The target is a bacterial glutaredoxin.

Target sequence: MKDNYIYCSDTCPFCQRAYQLLEKRGVSFKKRHVKTQNDWDEVAEKTNRNTVPQIFINGTHIGGFDDLVAADQSGKLSKILNG

Starting nanobody, numbered sequentially along the chain: QVQLVESGGGLVQAGGSLRLSCAASGNIHRIISMGWYRQTPGSQRELVATIDYAAKSDAGNTNYVDSVKGRFTISGDNAKNTVYLQMSSLKPEDTAVYYCNLLMLDYEKRAIAPYWGQGTQVTVSS

This is the structural model for those sequences.
Amino acid sequence: MKDNYIYCSDTCPFCQRAYQLLEKRGVSFKKRHVKTQNDWDEVAEKTNRNTVPQIFINGTHIGGFDDLVAADQSGKLSKILNG
Amino acid sequence: QVQLVESGGGLVQAGGSLRLSCAASGNIHRIISMGWYRQTPGSQRELVATIDYAAKSDAGNTNYVDSVKGRFTISGDNAKNTVYLQMSSLKPEDTAVYYCNLLMLDYEKRAIAPYWGQGTQVTVSS
Repeated sequence: MKDNYIYCSDTCPFCQRAYQLLEKRGVSFKKRHVKTQNDWDEVAEKTNRNTVPQIFINGTHIGGFDDLVAADQSGKLSKILNG
Repeated sequence: QVQLVESGGGLVQAGGSLRLSCAASGNIHRIISMGWYRQTPGSQRELVATIDYAAKSDAGNTNYVDSVKGRFTISGDNAKNTVYLQMSSLKPEDTAVYYCNLLMLDYEKRAIAPYWGQGTQVTVSS
């Protein structure tokens, strides 16, 4: 079973909203705090993006906060979680 | 679109002083931190100084690389989205391209992202 995790920052309100959405859905996840340039380089390598949050569920890159909301609203998130 | 413009670089004698400025323009939402990095040919960009505004300090939390402590002072003007680097007692070893960095909370992207300037050359002659 692959880990669920979020590249995130403590100062990001959209990261907090992503946590809340996942918690509401009963999803456990790990926070990968992005603090150093090496951390930002890792985000770019894994996602081809340079922002936080970046959400991974069961090995699938969901995207940023707006992508997570869209996946939740469309039922795609539930499908990935139960599939 | 966010743009960062550095200024204030140039040629100076060892022991001299320079003041670098970096102004951020465009769709600026909330600045989390600003800072200065430097790079010499063949090396990676290295931290020089930062101001972190995420802490609950009125002046922000500053951080410096050891080699510049006591000689360089970082300061900011949040009303102008500008950060400064006052460089004193300059040494030939300080010769580098200096880059401005901005970490910003962007409400349209609903994300935090870093931004970089194009750099300004500082050359310290012996």

Every structure and binding outcome here comes from computation, not from measurement.

What happens on mutating the binder's isoleucine 112 to methionine? This CDR3 residue rests against target Cys12 and Val52, and its backbone hydrogen-bonds to that of Val52.

Result: The mutation is computed to be favorable, and this design becomes the current lead. Met112 keeps those contacts, while binder Leu105 now reaches target Cys12 and binder Arg110 lies near the like-charged target Arg17. A flexible side chain may let the loop settle better, though the contacts offer little explanation.

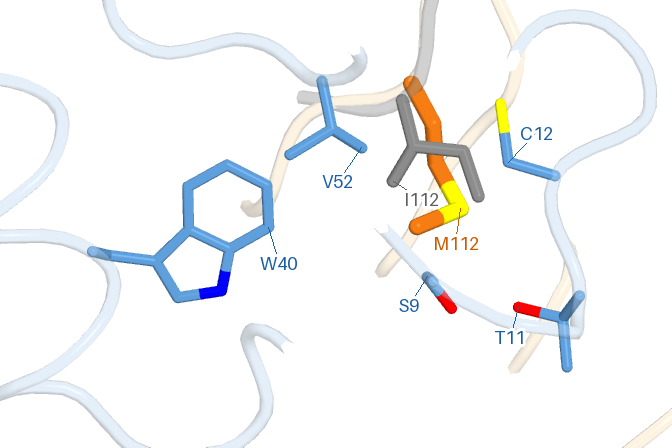
Isoleucine 112 to methionine by target Ser9, Thr11, Cys12, Trp40 and Val52, with the old side chain gray, the new one orange and the target blue. Each close-up shows one of several predicted models, with close polar atoms joined by dashes; some don't hold up in repeat predictions, and the text doesn't count them.

How does the current lead respond to leucine 105 to glycine plus aspartate 106 to serine? In CDR3, Leu105 covers target Cys12, Pro13 and Phe14, while Asp106 only grazes Phe14.

Result: The modelled interaction gets much weaker, and the binder cannot be placed with confidence. Losing leucine's hydrophobic cover is a plausible cause, but the mutations are not tested separately.

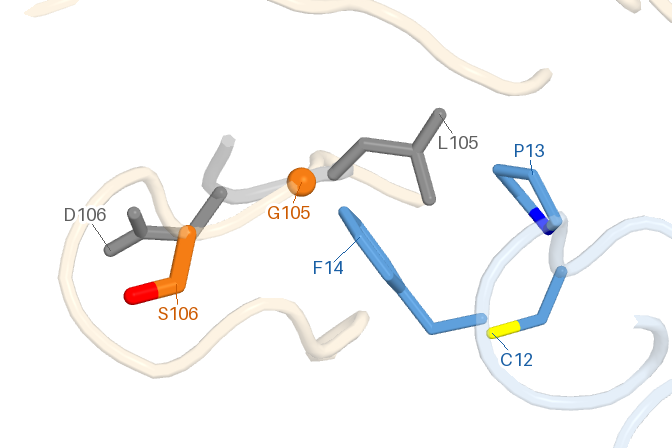
Leucine 105 to glycine and aspartate 106 to serine, with target Cys12, Pro13 and Phe14.

What about arginine 110 to glycine? This CDR3 arginine lies against target Phe14, Phe65 and Asp66, forming a salt bridge with the aspartate.

Result: The design ranks lower. Gly110 merely brushes the target, and binder Leu105 slips off target Cys12. The position probably needs a side chain that covers the aromatic rings and offers Asp66 a polar partner.

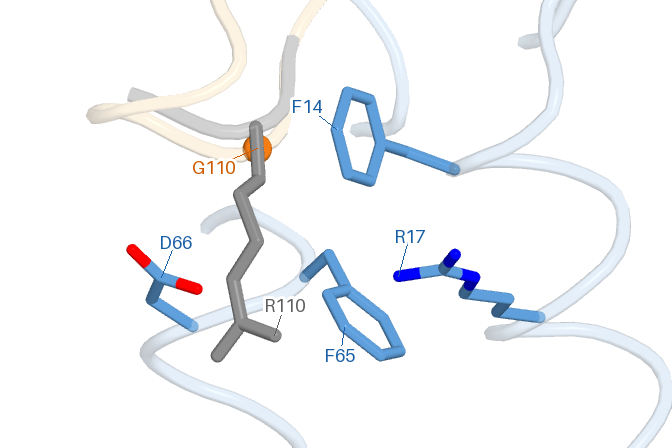
Arginine 110 to glycine, with target Phe14, Arg17, Phe65 and Asp66.

What does methionine 112 to alanine do? Met112 contacts target Cys12 and Val52 and makes the backbone bond to Val52.

Result: Predicted binding is about level, and the current lead stays. Ala112 keeps Cys12 and the backbone bond but loses packing with Val52. Binder Leu105 and Tyr107 lose contacts around target Phe14, while binder Ile32, Tyr37 and Leu103 gain contacts with target Cys12, Lys35 and Trp40, respectively. These shifts may offset one another.

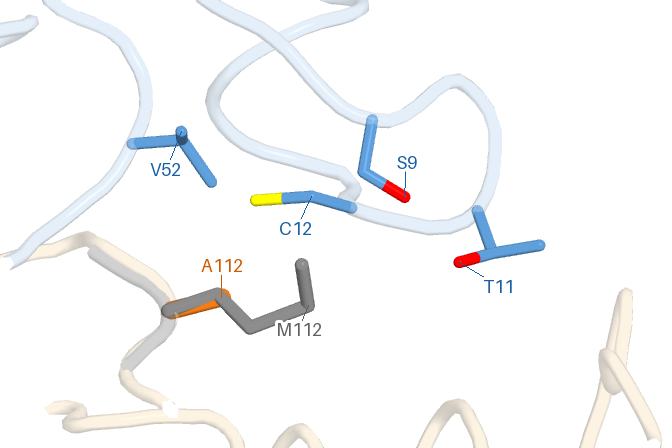
Methionine 112 to alanine, with target Ser9, Thr11, Cys12 and Val52.

How does leucine 105 to tryptophan fare alongside lysine 109 to arginine? Leu105 spans target Cys12, Pro13 and Phe14, and Lys109, also in CDR3, skims target Asp66.

Result: The pair is predicted to diminish binding sharply. Trp105 hydrogen-bonds to the backbone of target Thr11 and keeps Pro13, but loses Cys12 and Phe14. Arg109 hydrogen-bonds to target Asn50. The large ring may fit poorly, although either mutation could be responsible.

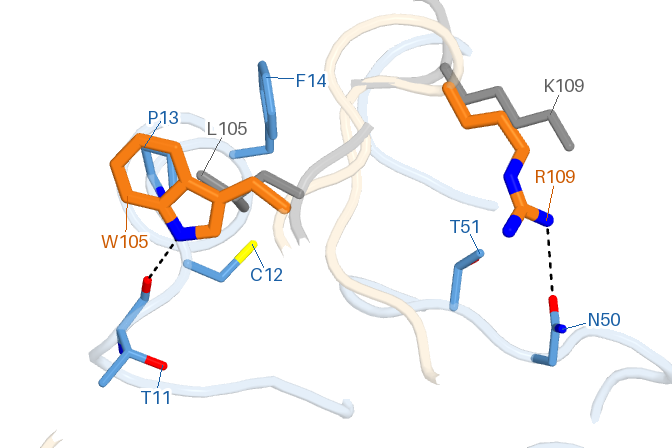
Leucine 105 to tryptophan and lysine 109 to arginine, with target Thr11, Cys12, Pro13, Phe14, Asn50 and Thr51.

What follows from glutamate 108 to tyrosine, at a CDR3 position in only faint contact with target Asp66?

Result: The ranking hardly moves, so the mutation is not kept. Tyr108 is just as peripheral, which probably explains the tolerance. Elsewhere, binder Met112 gains target Ser9 and binder Leu105 loses target Phe14.

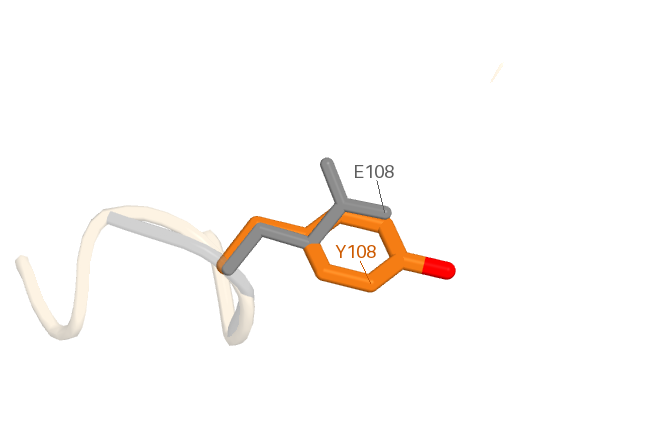
Glutamate 108 to tyrosine, with no target residue close enough to draw.

And leucine 105 to proline with glutamate 108 to serine? Leu105 sits on target Cys12, Pro13 and Phe14, while Glu108 is at the fringe near target Asp66.

Result: This combination is computed to be strongly unfavorable and yields no reliable binding arrangement. Proline, which is shorter and constrains the backbone, is the likelier cause because position 108 tolerated tyrosine, but this round does not isolate it.

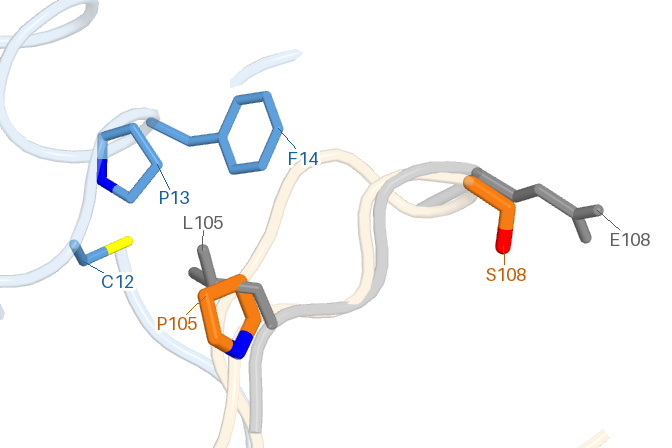
Leucine 105 to proline and glutamate 108 to serine, with target Cys12, Pro13 and Phe14.

What comes of arginine 110 to histidine together with proline 114 to arginine? Arg110 covers target Phe14 and Phe65 and pairs with Asp66, close to Arg17. Pro114, in CDR3, leans on target Trp40.

Result: The modelled interaction gets stronger, and both mutations enter the current lead. His110 keeps the packing and hydrogen-bonds to Asp66, without the like-charge pairing with Arg17. Arg114 keeps Trp40 and adds hydrogen bonds to target Gln37 and Asn50, including a backbone-to-backbone link with Asn50. Binder Leu103 regains Trp40, while binder Ile32 and Leu105 lose target Thr11 and Phe14, respectively. Charge relief and new hydrogen bonds could both contribute.

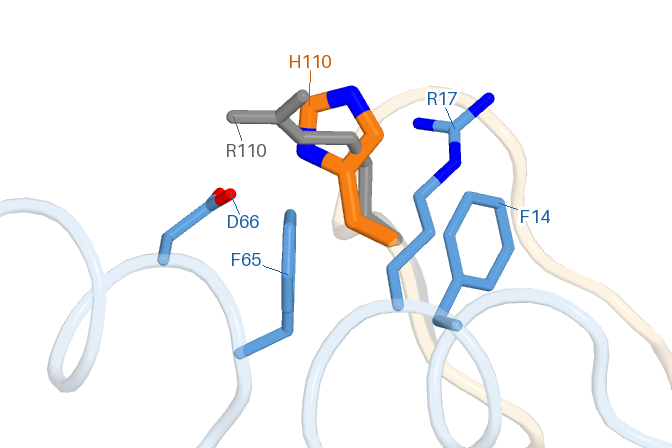
Arginine 110 to histidine, with target Phe14, Arg17, Phe65 and Asp66.

Where do alanine 111 to glycine and arginine 114 to asparagine leave the design? Ala111, in CDR3, touches target Thr51, and Arg114 engages target Gln37, Trp40 and Asn50.

Result: It ranks about the same, and neither mutation is kept. Gly111 loses Thr51, but Asn114 reproduces arginine's contacts and binder Tyr37 meets target Gln37. This suggests that hydrogen bonding matters more than charge at 114, where both residues have the backbone NH that proline lacks.

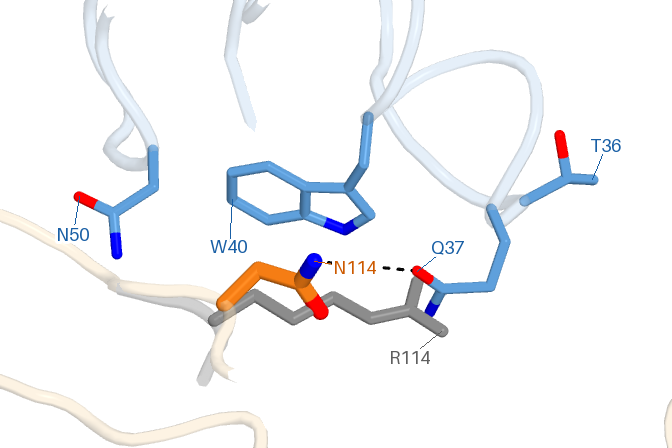
Arginine 114 to asparagine, with target Thr36, Gln37, Trp40 and Asn50.

What is the effect of aspartate 106 to arginine, where the old side chain only glances off target Phe14?

Result: The charge reversal is predicted to diminish binding. Arg106 is equally marginal, so the contacts do not explain the drop.

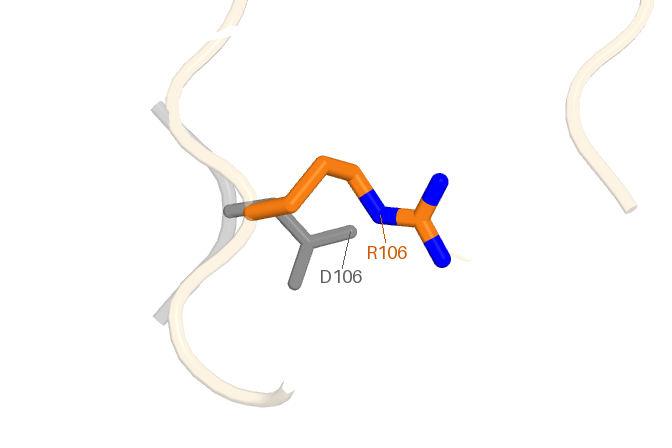
Aspartate 106 to arginine, with no target residue near enough to show.

How about tyrosine 115 to lysine? This CDR3 tyrosine makes only light contact with target Asn50.

Result: The variant ranks below the current lead. Lys115 has no consistent contact with the target. So small a loss explains little, and the ring may instead help support the loop.

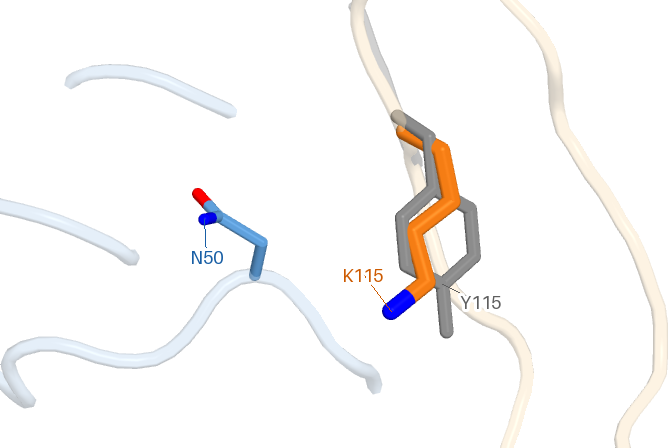
Tyrosine 115 to lysine, with target Asn50.

What happens with leucine 103 to glycine, at a CDR3 position that rests on target Trp40?

Result: The modelled interaction weakens. Gly103 has no lasting target contact, and although binder Met112 now reaches Trp40, binder Arg114 loses its hydrogen bond to target Gln37. A hydrophobic side chain at 103 probably both covers the tryptophan and steadies nearby contacts.

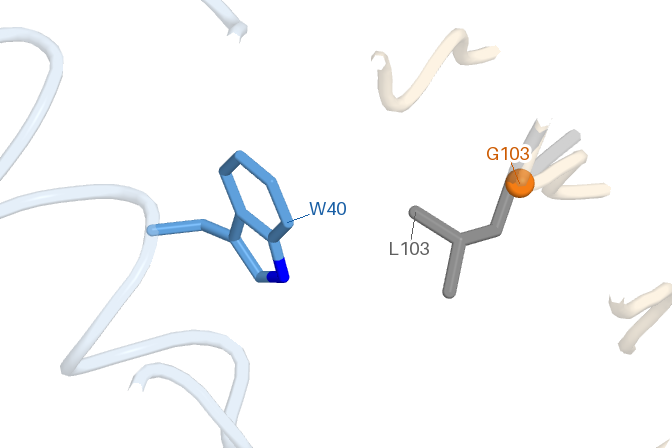
Leucine 103 to glycine, with target Trp40.

What do histidine 110 to arginine and alanine 111 to valine do together? His110 contacts target Phe14, Phe65 and Asp66, and Ala111 touches target Thr51.

Result: Predicted binding is essentially unchanged, and the current lead stands. Arg110 covers both rings and restores the Asp66 salt bridge, again near target Arg17, while Val111 keeps Thr51. This hints that position 114 supplied much of the earlier gain, though valine could be masking a cost at 110.

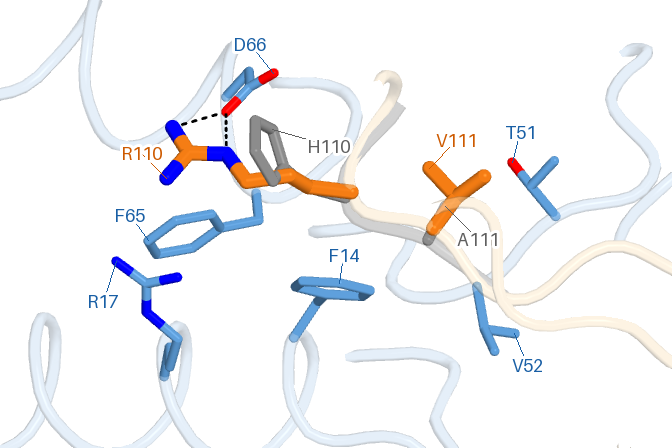
Histidine 110 to arginine and alanine 111 to valine, with target Phe14, Arg17, Thr51, Val52, Phe65 and Asp66.

How does leucine 105 to serine fare on its own? In the current lead, Leu105 lies against target Cys12 and Pro13.

Result: The design ranks far lower. Ser105 makes no stable target contact, and binder Arg114 loses its bond to target Gln37. This single mutation isolates position 105, and suggests that a small polar group cannot replace a hydrophobic anchor on this patch.

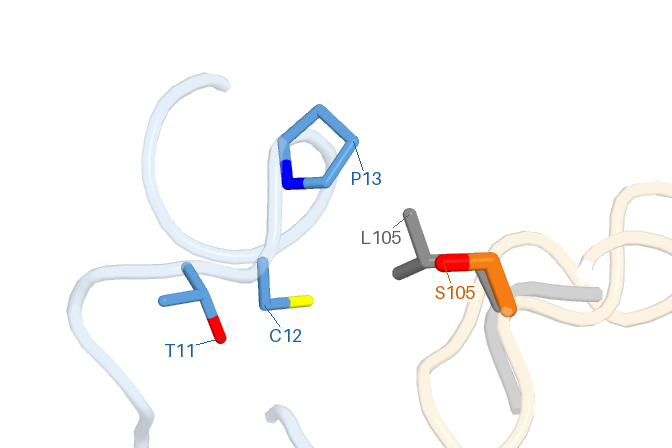
Leucine 105 to serine, with target Thr11, Cys12 and Pro13.

What about methionine 112 to histidine? Met112 now touches target Ser9, Cys12 and Val52, and retains its backbone bond to Val52.

Result: The mutation is computed to be unfavorable. His112 keeps that bond and Cys12 but trades packing with Ser9 and Val52 for target Thr11, while binder Leu105 regains target Phe14. Since alanine was tolerated without Val52 packing, the likelier problem is a rigid, polar ring in this site.

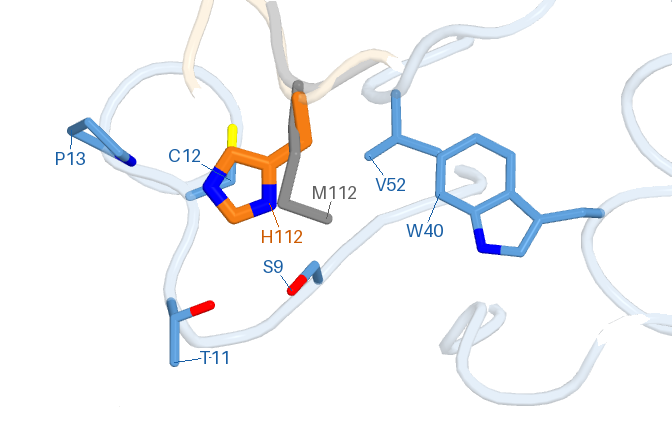
Methionine 112 to histidine, with target Ser9, Thr11, Cys12, Pro13, Trp40 and Val52.

What does leucine 105 to isoleucine do, at the position covering target Cys12 and Pro13?

Result: The modelled interaction holds about steady, and leucine stays. Ile105 makes the same contacts, so similar size and hydrophobicity seem to suffice despite the different branching.

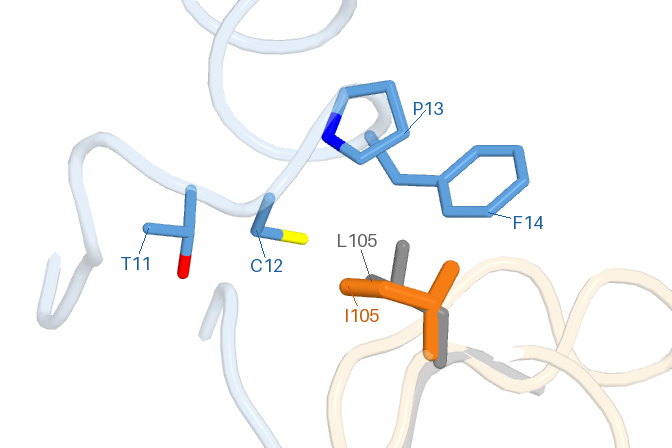
Leucine 105 to isoleucine, with target Thr11, Cys12, Pro13 and Phe14.

And leucine 105 to methionine, starting from the same contacts with target Cys12 and Pro13?

Result: The ranking is much the same, leaving the current lead in place. Met105 keeps both and extends to target Phe14, while binder Arg114 loses its bond to target Gln37. A medium-sized hydrophobic chain again appears adequate.

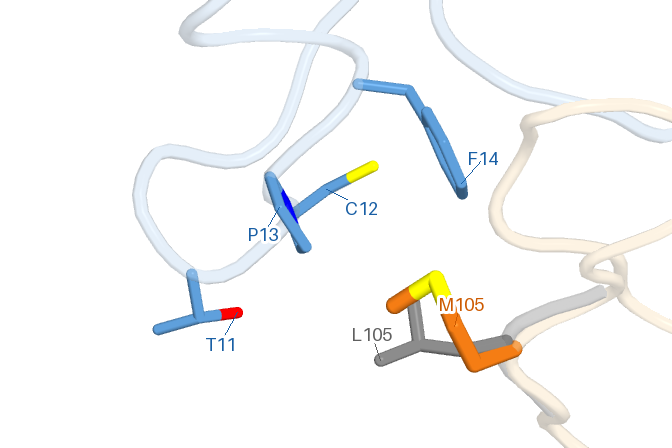
Leucine 105 to methionine, with target Thr11, Cys12, Pro13 and Phe14.

How does the design respond to leucine 103 to isoleucine, where the old side chain meets target Trp40?

Result: The mutation is predicted to boost binding and joins the current lead. Ile103 stays on Trp40. Binder Tyr37, in the framework, and Asn101, in CDR3, now hydrogen-bond to target Gln37, with Tyr37 also pressing against it, while binder Arg114 gives up a backbone bond to target Asn50. Isoleucine's branching may seat the neighboring residues better around Gln37.

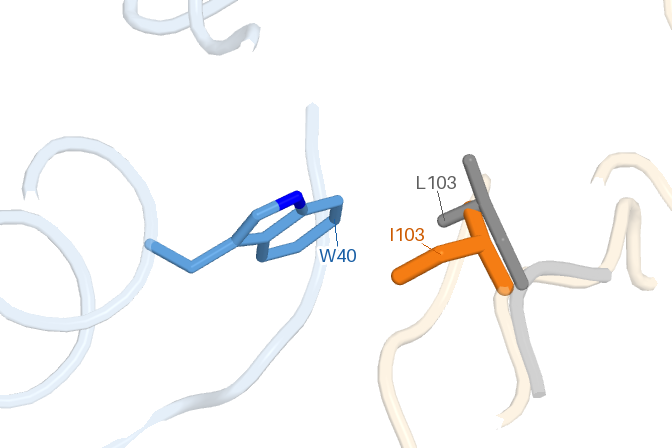
Leucine 103 to isoleucine, with target Trp40.

What comes of alanine 111 to lysine, at the position touching target Thr51?

Result: Predicted binding shows no clear change, so alanine stays. Lys111 keeps the Thr51 contact, and the position probably has room for the longer chain.

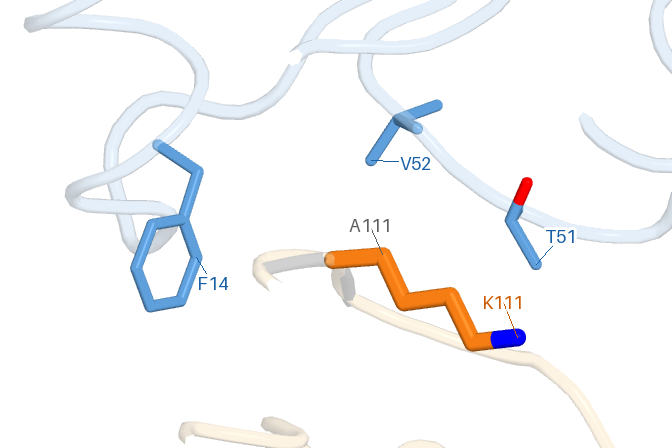
Alanine 111 to lysine, with target Phe14, Thr51 and Val52.

The best design overall carries isoleucine 112 to methionine, arginine 110 to histidine, proline 114 to arginine and leucine 103 to isoleucine. It ranks far higher than the start, with a confidently predicted interface.

Final sequence: QVQLVESGGGLVQAGGSLRLSCAASGNIHRIISMGWYRQTPGSQRELVATIDYAAKSDAGNTNYVDSVKGRFTISGDNAKNTVYLQMSSLKPEDTAVYYCNLIMLDYEKHAMARYWGQGTQVTVSS

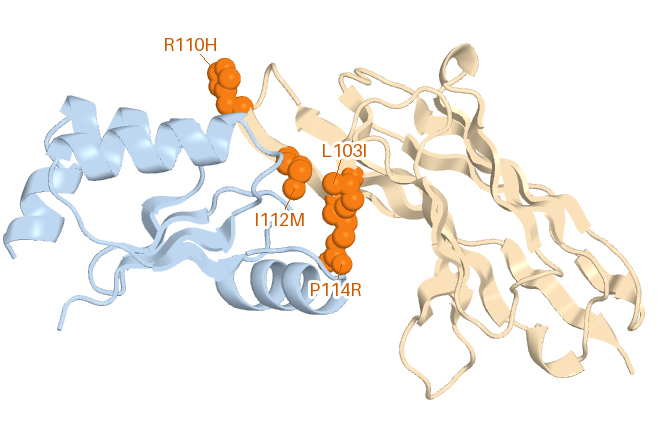
The whole final complex, with the target pale blue, the binder pale orange and the side chains that differ from the start as orange spheres.

What does this target want from a binder? The predictions favor a CDR3 that combines hydrophobic cover with backbone hydrogen bonds. Binder position 105 needs a medium-sized hydrophobic residue (leucine, isoleucine or methionine) over target Cys12 and Pro13, with binder Tyr107 nearby on target Phe14. Position 103 does best with isoleucine against target Trp40. Position 112 bonds to the backbone of target Val52 and suits methionine or alanine. At 110, histidine or arginine covers target Phe14 and Phe65 and engages Asp66. At 114, arginine or asparagine bonds to target Asn50 and Gln37, and binder Tyr37, Asn101 and Trp116 also surround that glutamine in the final design.

Binder positions 108 and 111 appear tolerant. The predictions disfavor serine at 105 most clearly, and glycine, proline and tryptophan there each appeared in pairs that ranked far lower. They also argue against glycine at 103 or 110, histidine at 112, arginine at 106 and lysine at 115.